Scientist: The target is dTDP-4-dehydrorhamnose 3,5-epimerase: MIFNETKIKGVYDIDTEPHEDKRGFFMRTYDDKKFKDKGLNRDWVQENHSFSKHKNIIRGLHFQFKPHGETKLVRVVSGEIYVVFADLRKDSDTFGKWGSITLSKDNRKMLYAPKGIAMGICTMTENCALLYKMDNHYAPESQGAIRWNDPDLAIEWPIDDPILSERDSEAMSFKEFVEKHVGLEE

The starting design is a 64-residue minibinder: MKEFKDMSFEELEKLFLKAKKDLIEKGYSEFKALLIVLRAMYKAMKKAGLGEKFEEFFKFLRSR

Backbone model:
């Protein structure tokens, strides 16, 4: 496992190390000792599996407020997903900046995003399956979202006309978020 | 100059509005200027041990 920190502190682009032969491959997707050595170990309490039938679906940008902030370890087992991470941490030098990574069954990369990072995904193929672990429980009273096409975050999505949920199409602007919260507590 | 710990919320607001106005005059949008000043004040007050005072000041600003 190779941990590549992005320009957003604490967000890691992770390369897996699959062992391949004529039958397929084997790779370790979590190792508590390796994560601990990087200071990235967490008490993982939930794991989600999502399936998106269609390409051009955007989900996000999603986060949870303190005390229910979520660290996420994310991988794709089917299809290809363009993932966006936006820094909403009050104390971060990269507050209001965003980055992206492509995760796919073929590149076998993973993304580690600490608490205070808003996450969005865009399906680039049909039949995308996303798996992710979290270090906190689902808390509907603490859910937050920022609009995917917010003009101040200015995220460069690879598509123009996404399929969205009603929640995501009606999410607050980054301006509204800043005016209400300043930023997320870590 | 006067330290943040000794400033009233009205004095902090005056400082905030002046700094924001100066940035707008330099060509920043109103939101960008607000963001820069708000975050600069947050960082400075937190470094001075005044995080709670900043949170109360932020509530004061929103009530205006």
């Amino acid at each position: 496992m190779i941990f590549n920190e992005t320009k957003i502190k604490g967000v890691y682009d992770i390369d897996t190390e699959p062992h391949e032969d004529k039958r397929g491959f084997f790779m370790r997707t979590y190792d508590d000792k390796k994560f601990k050595d990087k200071g990235l170990n967490r008490d993982w309490v939930q794991e989600n599996h999502s399936f998106s039938k269609h390409k051009n679906i955007i989900r996000g940008l999603h986060f949870q407020f303190k005390p229910h902030g979520e660290t996420k370890l994310v991988r794709v087992v089917s299809g290809e997903i363009y993932v966006v991470f936006a820094d909403l941490r009050k104390d971060s030098d990269t507050f209001g900046k965003w980055g992206s990574i492509t995760l796919s069954k073929d590149n076998r990369k993973m993304l580690y995003a600490p608490k205070g990072i808003a996450m969005g995904i865009c399906t680039m193929t049909e039949n995308c399956a996303l798996l992710y672990k979290m270090d906190n429980h689902y808390a509907p009273e603490s859910q937050g979202a920022i609009r995917w096409n917010d003009p101040d975050l200015a995220i460069e999505w690879p598509i123009d006309d996404p399929i969205l949920s009603e929640r995501d199409s009606e999410a607050m602007s980054f301006k509204e978020f800043v005016e209400k919260h300043v930023g997320l507590e870590e | 100059m006067k330290e943040f710990k000794d400033m009233s919320f009205e004095e902090l607001e005056k400082l905030f509005l002046k700094a924001k106005k100066d940035l707008i005059e330099k060509g920043y949008s109103e939101f960008k200027a607000l963001l820069i000043v708000l975050r600069a004040m947050y960082k400075a007050m937190k470094k001075a041990g005044l995080g709670e005072k900043f949170e109360e000041f932020f509530k004061f600003l929103r009530s205006r």

Where do they meet?

Colleague: The binder's second and third helices face two main stretches of the target. One is a loop carrying Arg89 through Asp93 and Phe95. The other is a helix from Phe174 to Lys180, which runs into a loop with His181, Val182 and Glu185. The target's Asp152 lies beside that helix. Every residue we discuss numbered below 65 belongs to the binder, and the rest to the target. All structures and outcomes here come from computation, with no experimental test.

Scientist: Each design is compared with the best so far, the template. What does R39L do in helix 2?

Colleague: It is predicted to destabilize the complex. Arg39 hydrogen-bonds to the target backbone at Lys90 and Ser92 and rests against Phe95. Leucine touches Lys90 and Phe95, but its side chain cannot donate hydrogen bonds, which probably explains the loss.

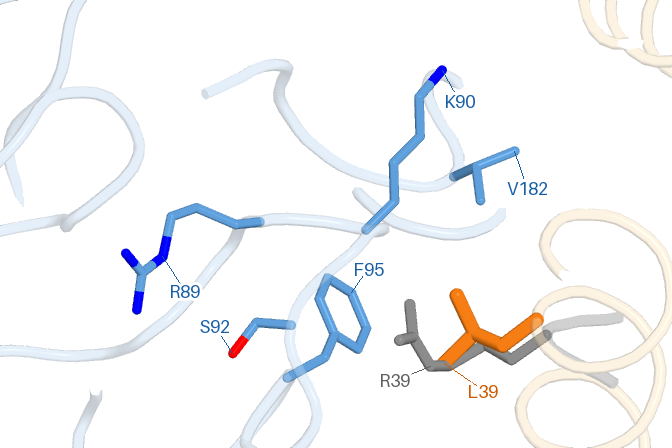
R39L near the target's Lys90, Ser92 and Phe95, with the old side chain gray, the new one orange and target residues blue. Each close-up shows one of several predicted models, with close polar atoms joined by dashes; only those that persist from model to model count as bonds in the text.

Scientist: And next door, L38Q?

Colleague: That is a predicted gain, and it becomes the template. Leu38 lies against Val182, whereas glutamine's amide hydrogen-bonds to the backbone of Val178. Val182 picks up other partners: Arg39 bonds to its backbone, and Tyr42 and Glu55 pack against it. Phe58 loses touch with Lys180 and His181. A polar group seems to suit this spot, where the target's helix ends and backbone is available.

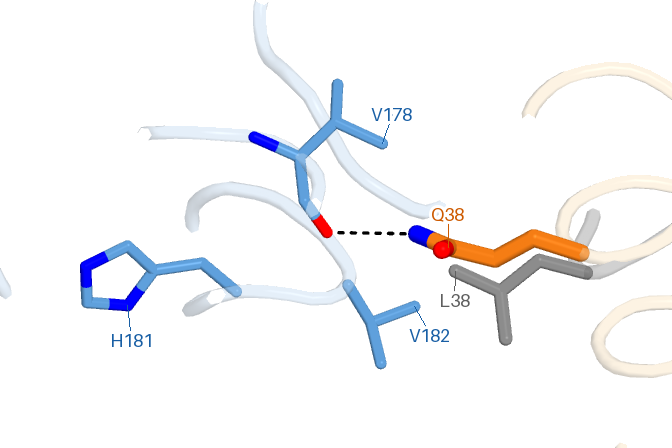
L38Q with the target's Val178, His181 and Val182.

Scientist: What about L34N, a turn earlier in that helix?

Colleague: Predicted binding is essentially unchanged, so the template stays. Leu34 only grazes Glu179, and asparagine finds no lasting partner, so there is apparently little to lose. Phe58 trades its contact with Glu179 for Lys180 and His181.

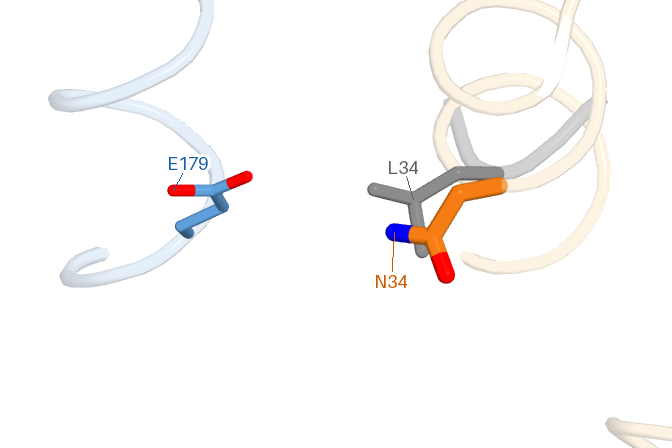
L34N beside the target's Glu179.

Scientist: How does E55R fare in helix 3?

Colleague: It is a much poorer predicted binder. Glu55 forms a salt bridge with Lys90 and touches Val182. Arginine gives up both and puts a positive charge beside that lysine, so repulsion is a likely cause. Tyr42 gains a hydrogen bond to Lys90, but Gln38 loses its bond to Val178.

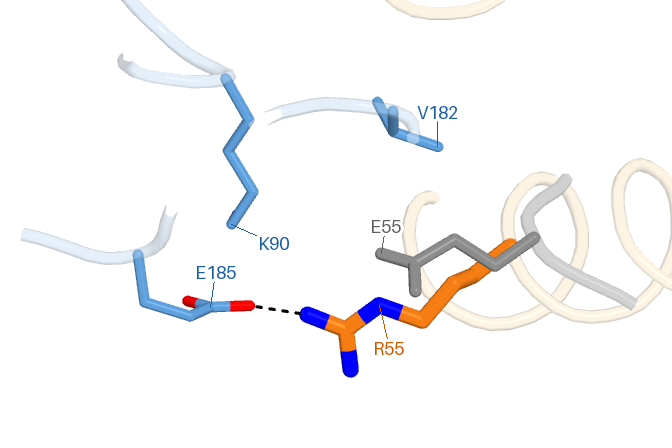
E55R among the target's Lys90, Val182 and Glu185.

Scientist: Suppose we make F31K in helix 2.

Colleague: The predicted loss is large. Phe31 nestles among Asp152, Phe174, Lys175 and Val178. With lysine, the binder has no reliable modelled placement, so its new contacts cannot be read. Presumably a flexible, charged chain is a poor substitute for a ring against the greasy Phe174 and Val178.

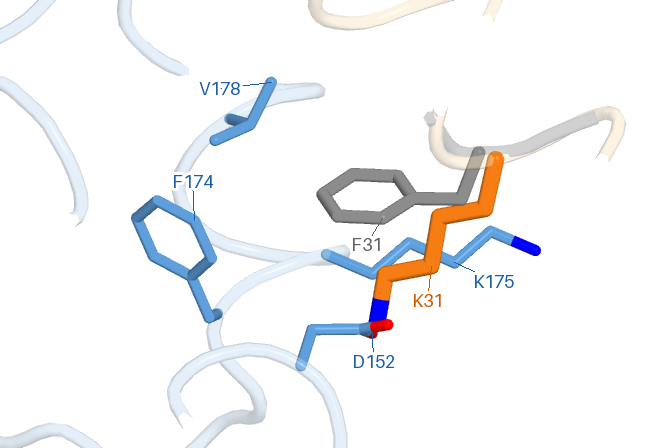
F31K laid onto the earlier design's pose, with the target's Asp152, Phe174, Lys175 and Val178.

Scientist: What happens with K46Y, toward the other end of that helix?

Colleague: It is predicted to destabilize the complex. Lys46 makes a salt bridge with Asp91. Tyrosine still touches the aspartate but is uncharged, which suggests that contact alone cannot replace the ion pair.

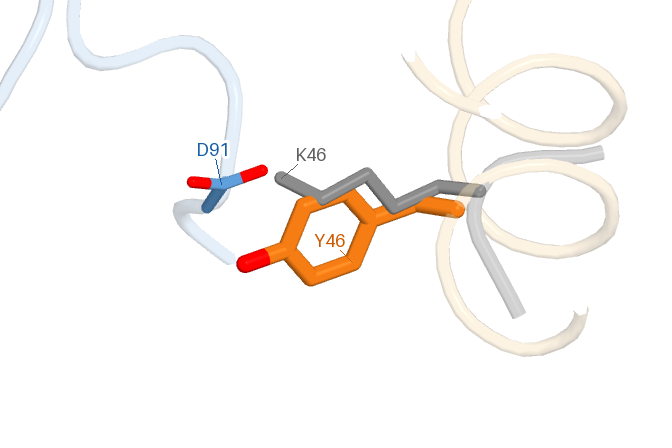
K46Y beside the target's Asp91.

Scientist: Back at position 34, what does L34Y do?

Colleague: It gives a better predicted binder, and the template now carries L38Q+L34Y. Where leucine hardly reaches Glu179, the larger ring lies against both Val178 and Glu179, plausibly covering surface that was left open. Phe58 also regains Lys180 and His181, though it does so with asparagine at 34 too, without benefit.

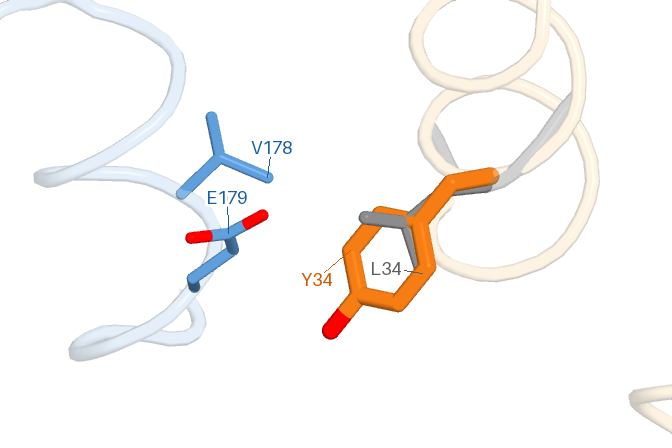
L34Y with the target's Val178 and Glu179.

Scientist: And R39K, which keeps the charge?

Colleague: That is predicted to destabilize the complex severely. In this template, Arg39 hydrogen-bonds to the backbones of both Lys90 and Val182, linking the two stretches of the site. Lysine keeps the Lys90 bond and the Phe95 contact, but loses the Val182 bond and the packing against Lys90. Arginine's longer reach and forked, multi-donor tip seem to matter beyond its charge.

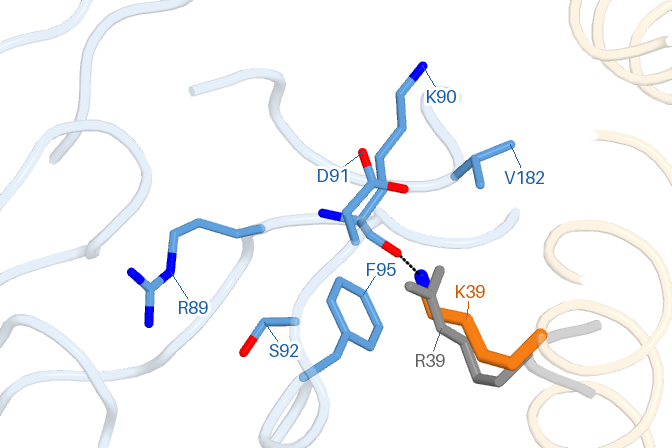
R39K with the target's Lys90, Phe95 and Val182.

Scientist: How about Y42V, a turn further along?

Colleague: It brings a large predicted loss. Tyr42 fits against Lys90, Asp91 and Val182 and hydrogen-bonds to Asp91. Valine is short, has no hydroxyl and merely brushes all three. Arg39 also stops packing against Lys90, and Glu55 against Val182, so the ring may support its neighbours as well as fill space.

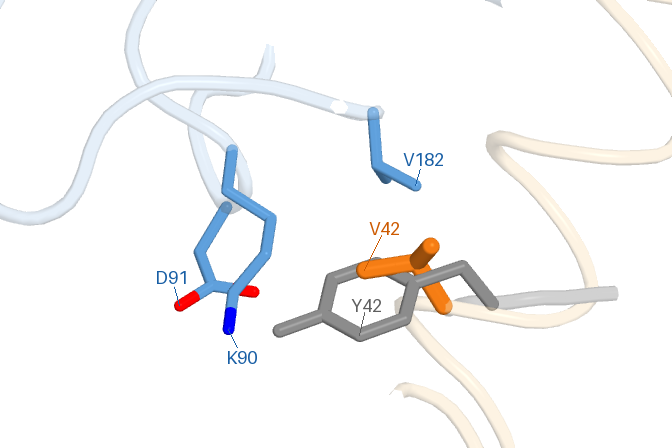
Y42V among the target's Lys90, Asp91 and Val182.

Scientist: What does R39L do on the current template?

Colleague: Here it is a far poorer predicted binder. Leucine cannot make arginine's backbone bonds to Lys90 and Val182, and the model settles on no trustworthy arrangement of the complex. The penalty is larger than in the starting design, perhaps because Arg39 now ties both stretches together.

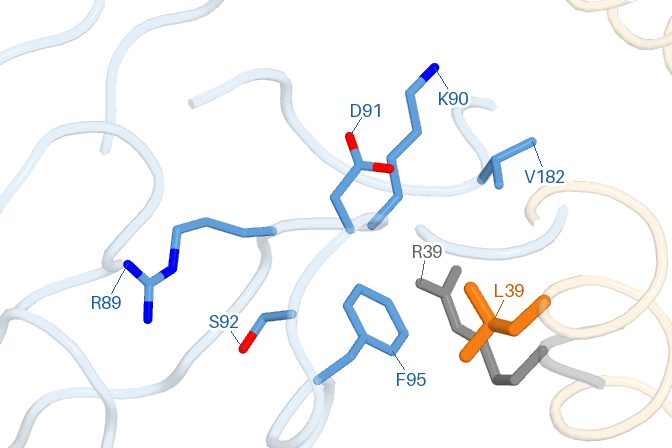
R39L with the target's Lys90, Phe95 and Val182.

Scientist: In helix 3, what follows from F54P?

Colleague: A predicted loss. Phe54 leans on Val182, while proline makes no stable contact with the target. Arg39 shifts its packing from Lys90 to Val182, Glu55 leaves Val182, and the Lys46 salt bridge to Asp91 breaks. Proline can distort a helix, so the cost may reflect that as well as the missing ring.

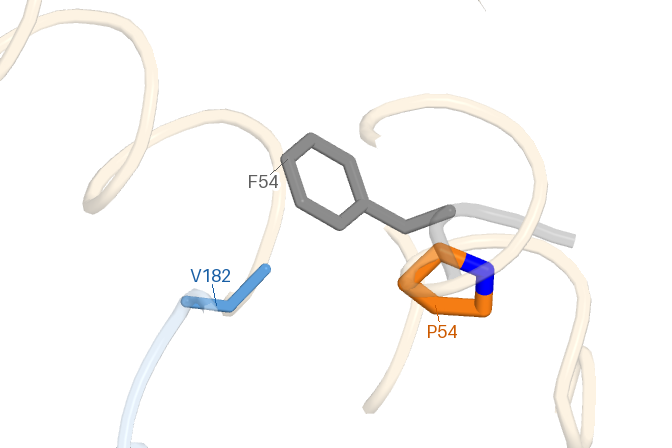
F54P beside the target's Val182.

Scientist: And F58I, in the same helix?

Colleague: It is predicted to stabilize the complex, making the template L38Q+L34Y+F58I. Phe58 presses against Glu179, Lys180, His181 and Val182, whereas isoleucine only skims Val178, Glu179, Lys180 and Val182. The contacts don't explain the gain. A smaller side chain might ease crowding, but that is a guess.

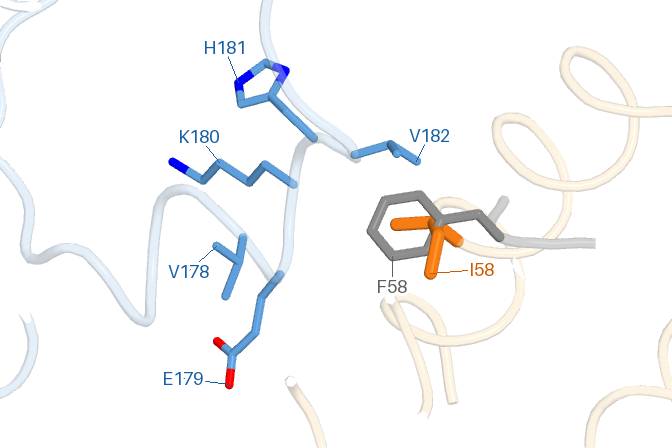
F58I near the target's Val178, Glu179, Lys180 and Val182.

Scientist: What about A48E, late in helix 2?

Colleague: The prediction hardly moves, and alanine stays. Neither side chain makes a persistent contact with the target, so the added charge presumably has nothing there to act on.

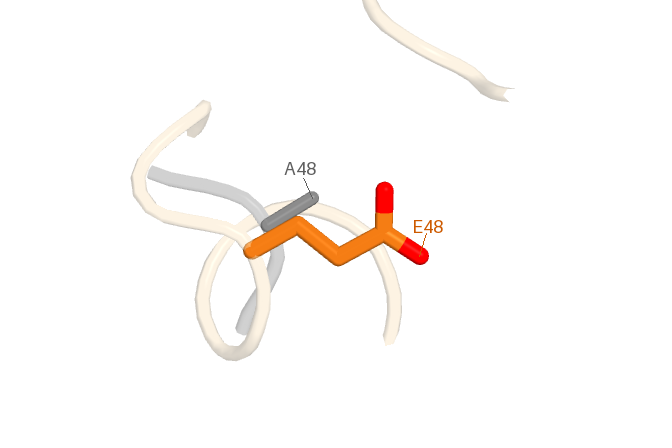
A48E, with no target residue close enough to be drawn.

Scientist: How does R39P come out?

Colleague: It is predicted to destabilize the complex greatly. Arginine's bonds to Lys90 and Val182 and its packing against Phe95 give way to an uncertain binding pose. Proline, like leucine and lysine, lacks the guanidinium group that seems important here, and it may also kink helix 2.

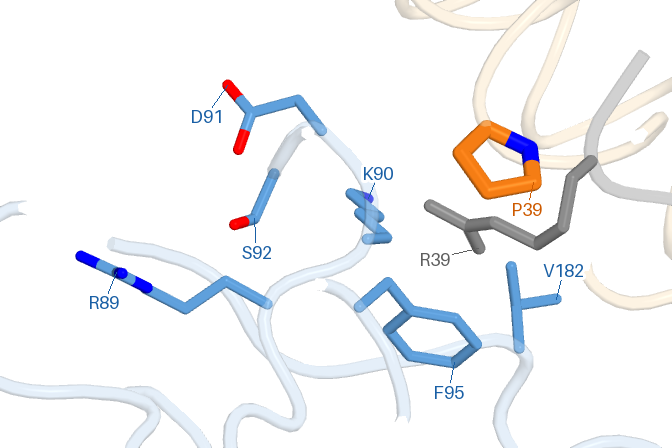
R39P with the target's Lys90, Phe95 and Val182.

Scientist: What is the effect of K43S, a turn beyond it?

Colleague: There is no clear predicted gain or loss, so lysine stays. Lys43 forms a salt bridge with Asp93, and serine has no regular contact with the target. That ion pair appears dispensable, perhaps because water competes well for both charges.

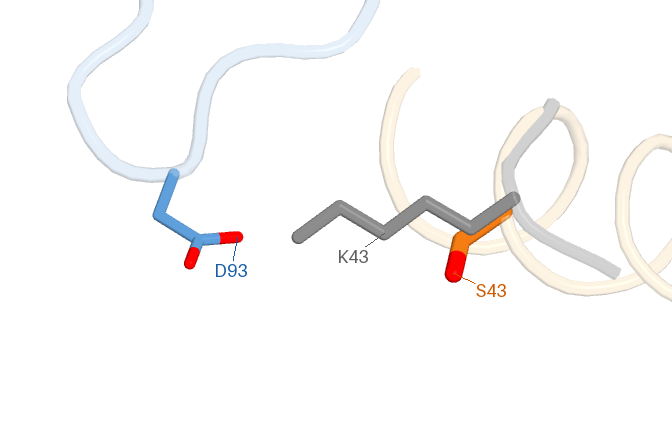
K43S beside the target's Asp93.

Scientist: And Y34T?

Colleague: That makes a much poorer predicted binder. Threonine loses the ring's contacts with Val178 and Glu179. New interactions appear elsewhere without compensating: Glu30 pairs with Lys175, Gln38 bonds to the backbone of His181, and Arg39 to that of Ser92. Leucine and asparagine also make little or no contact here, so tyrosine's reach is its likely advantage. Threonine's branching near the backbone may strain the helix as well.

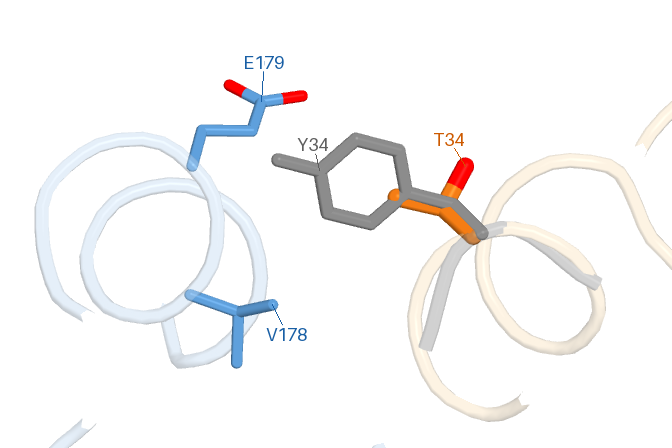
Y34T with the target's Val178 and Glu179.

Scientist: What does R62E do, near the end of helix 3?

Colleague: Predicted binding stays about level, and arginine is retained. Arg62 forms a salt bridge with Glu179 but also sits against the like-charged Lys180. Glutamate keeps the Lys180 contact while shedding both the bridge and the repulsion, which may roughly cancel. Ile58 also settles against Val182.

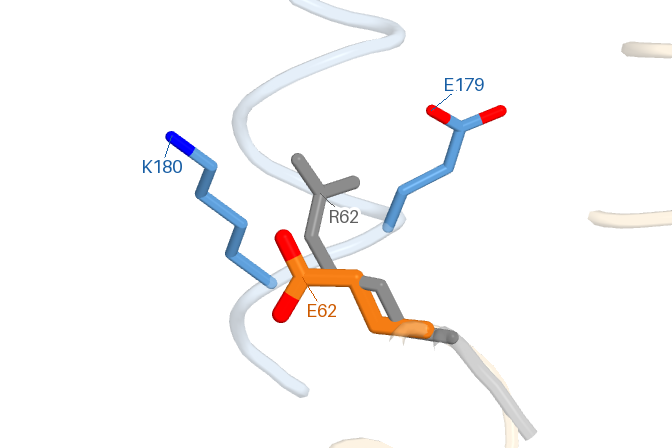
R62E with the target's Glu179 and Lys180.

Scientist: And K46R?

Colleague: It is neutral in the predictions, leaving the template as it is. Arginine preserves lysine's salt bridge with Asp91 and adds some packing against it. Together with the tyrosine result, this suggests that positive charge is what counts at 46.

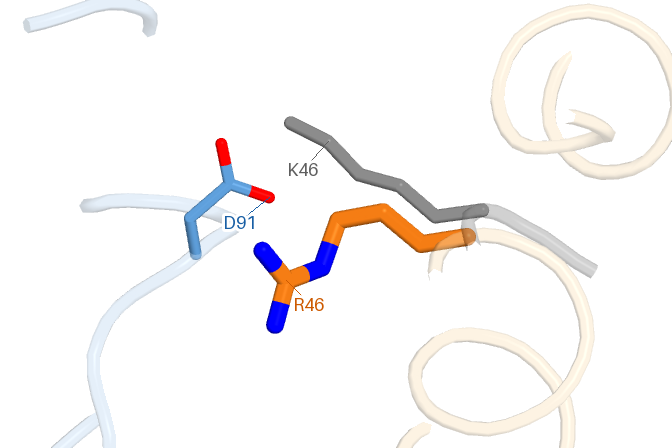
K46R beside the target's Asp91.

Scientist: So which design is best overall?

Colleague: The one carrying L38Q+L34Y+F58I. It is a far better predicted binder than the start, and its interface is modelled with confidence. Its sequence is: MKEFKDMSFEELEKLFLKAKKDLIEKGYSEFKAYLIVQRAMYKAMKKAGLGEKFEEFIKFLRSR

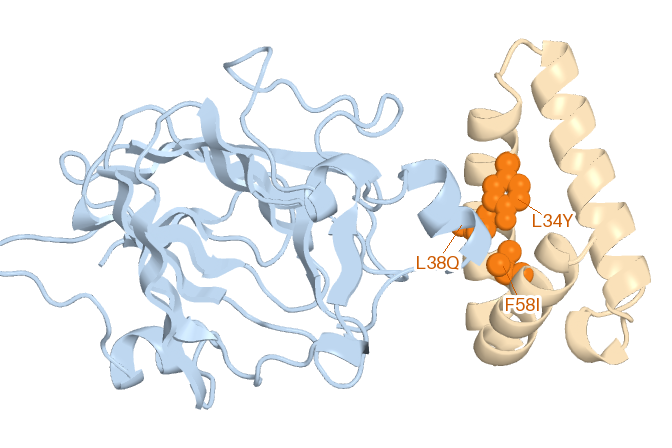
The whole final complex, with the target pale blue, the binder pale orange and the side chains that differ from the start as orange spheres.

Scientist: What does this target want from a binder?

Colleague: The predictions favor an interface carried mainly by helix 2. Along the target's helix, they favor aromatic rings: Phe31 against Phe174 and Val178, and Tyr34 against Val178 and Glu179, with Gln38 bonding to the Val178 backbone. In the middle, Arg39 links the backbones of Lys90 and Val182, and Tyr42 packs against both while hydrogen-bonding to Asp91. Complementary charges are preferred at two places: lysine or arginine at 46, facing Asp91, and glutamate at 55, facing Lys90. Helix 3 also does better with Phe54 against Val182 and with isoleucine rather than phenylalanine at 58. Positions 43, 48 and 62 tolerate the substitutions tried.

The predictions argue against replacing Arg39, even with lysine, against lysine at 31, and against small side chains at 34 or 42. They also disfavor losing the positive charge at 46, adding one at 55, and putting proline into the contacting helices.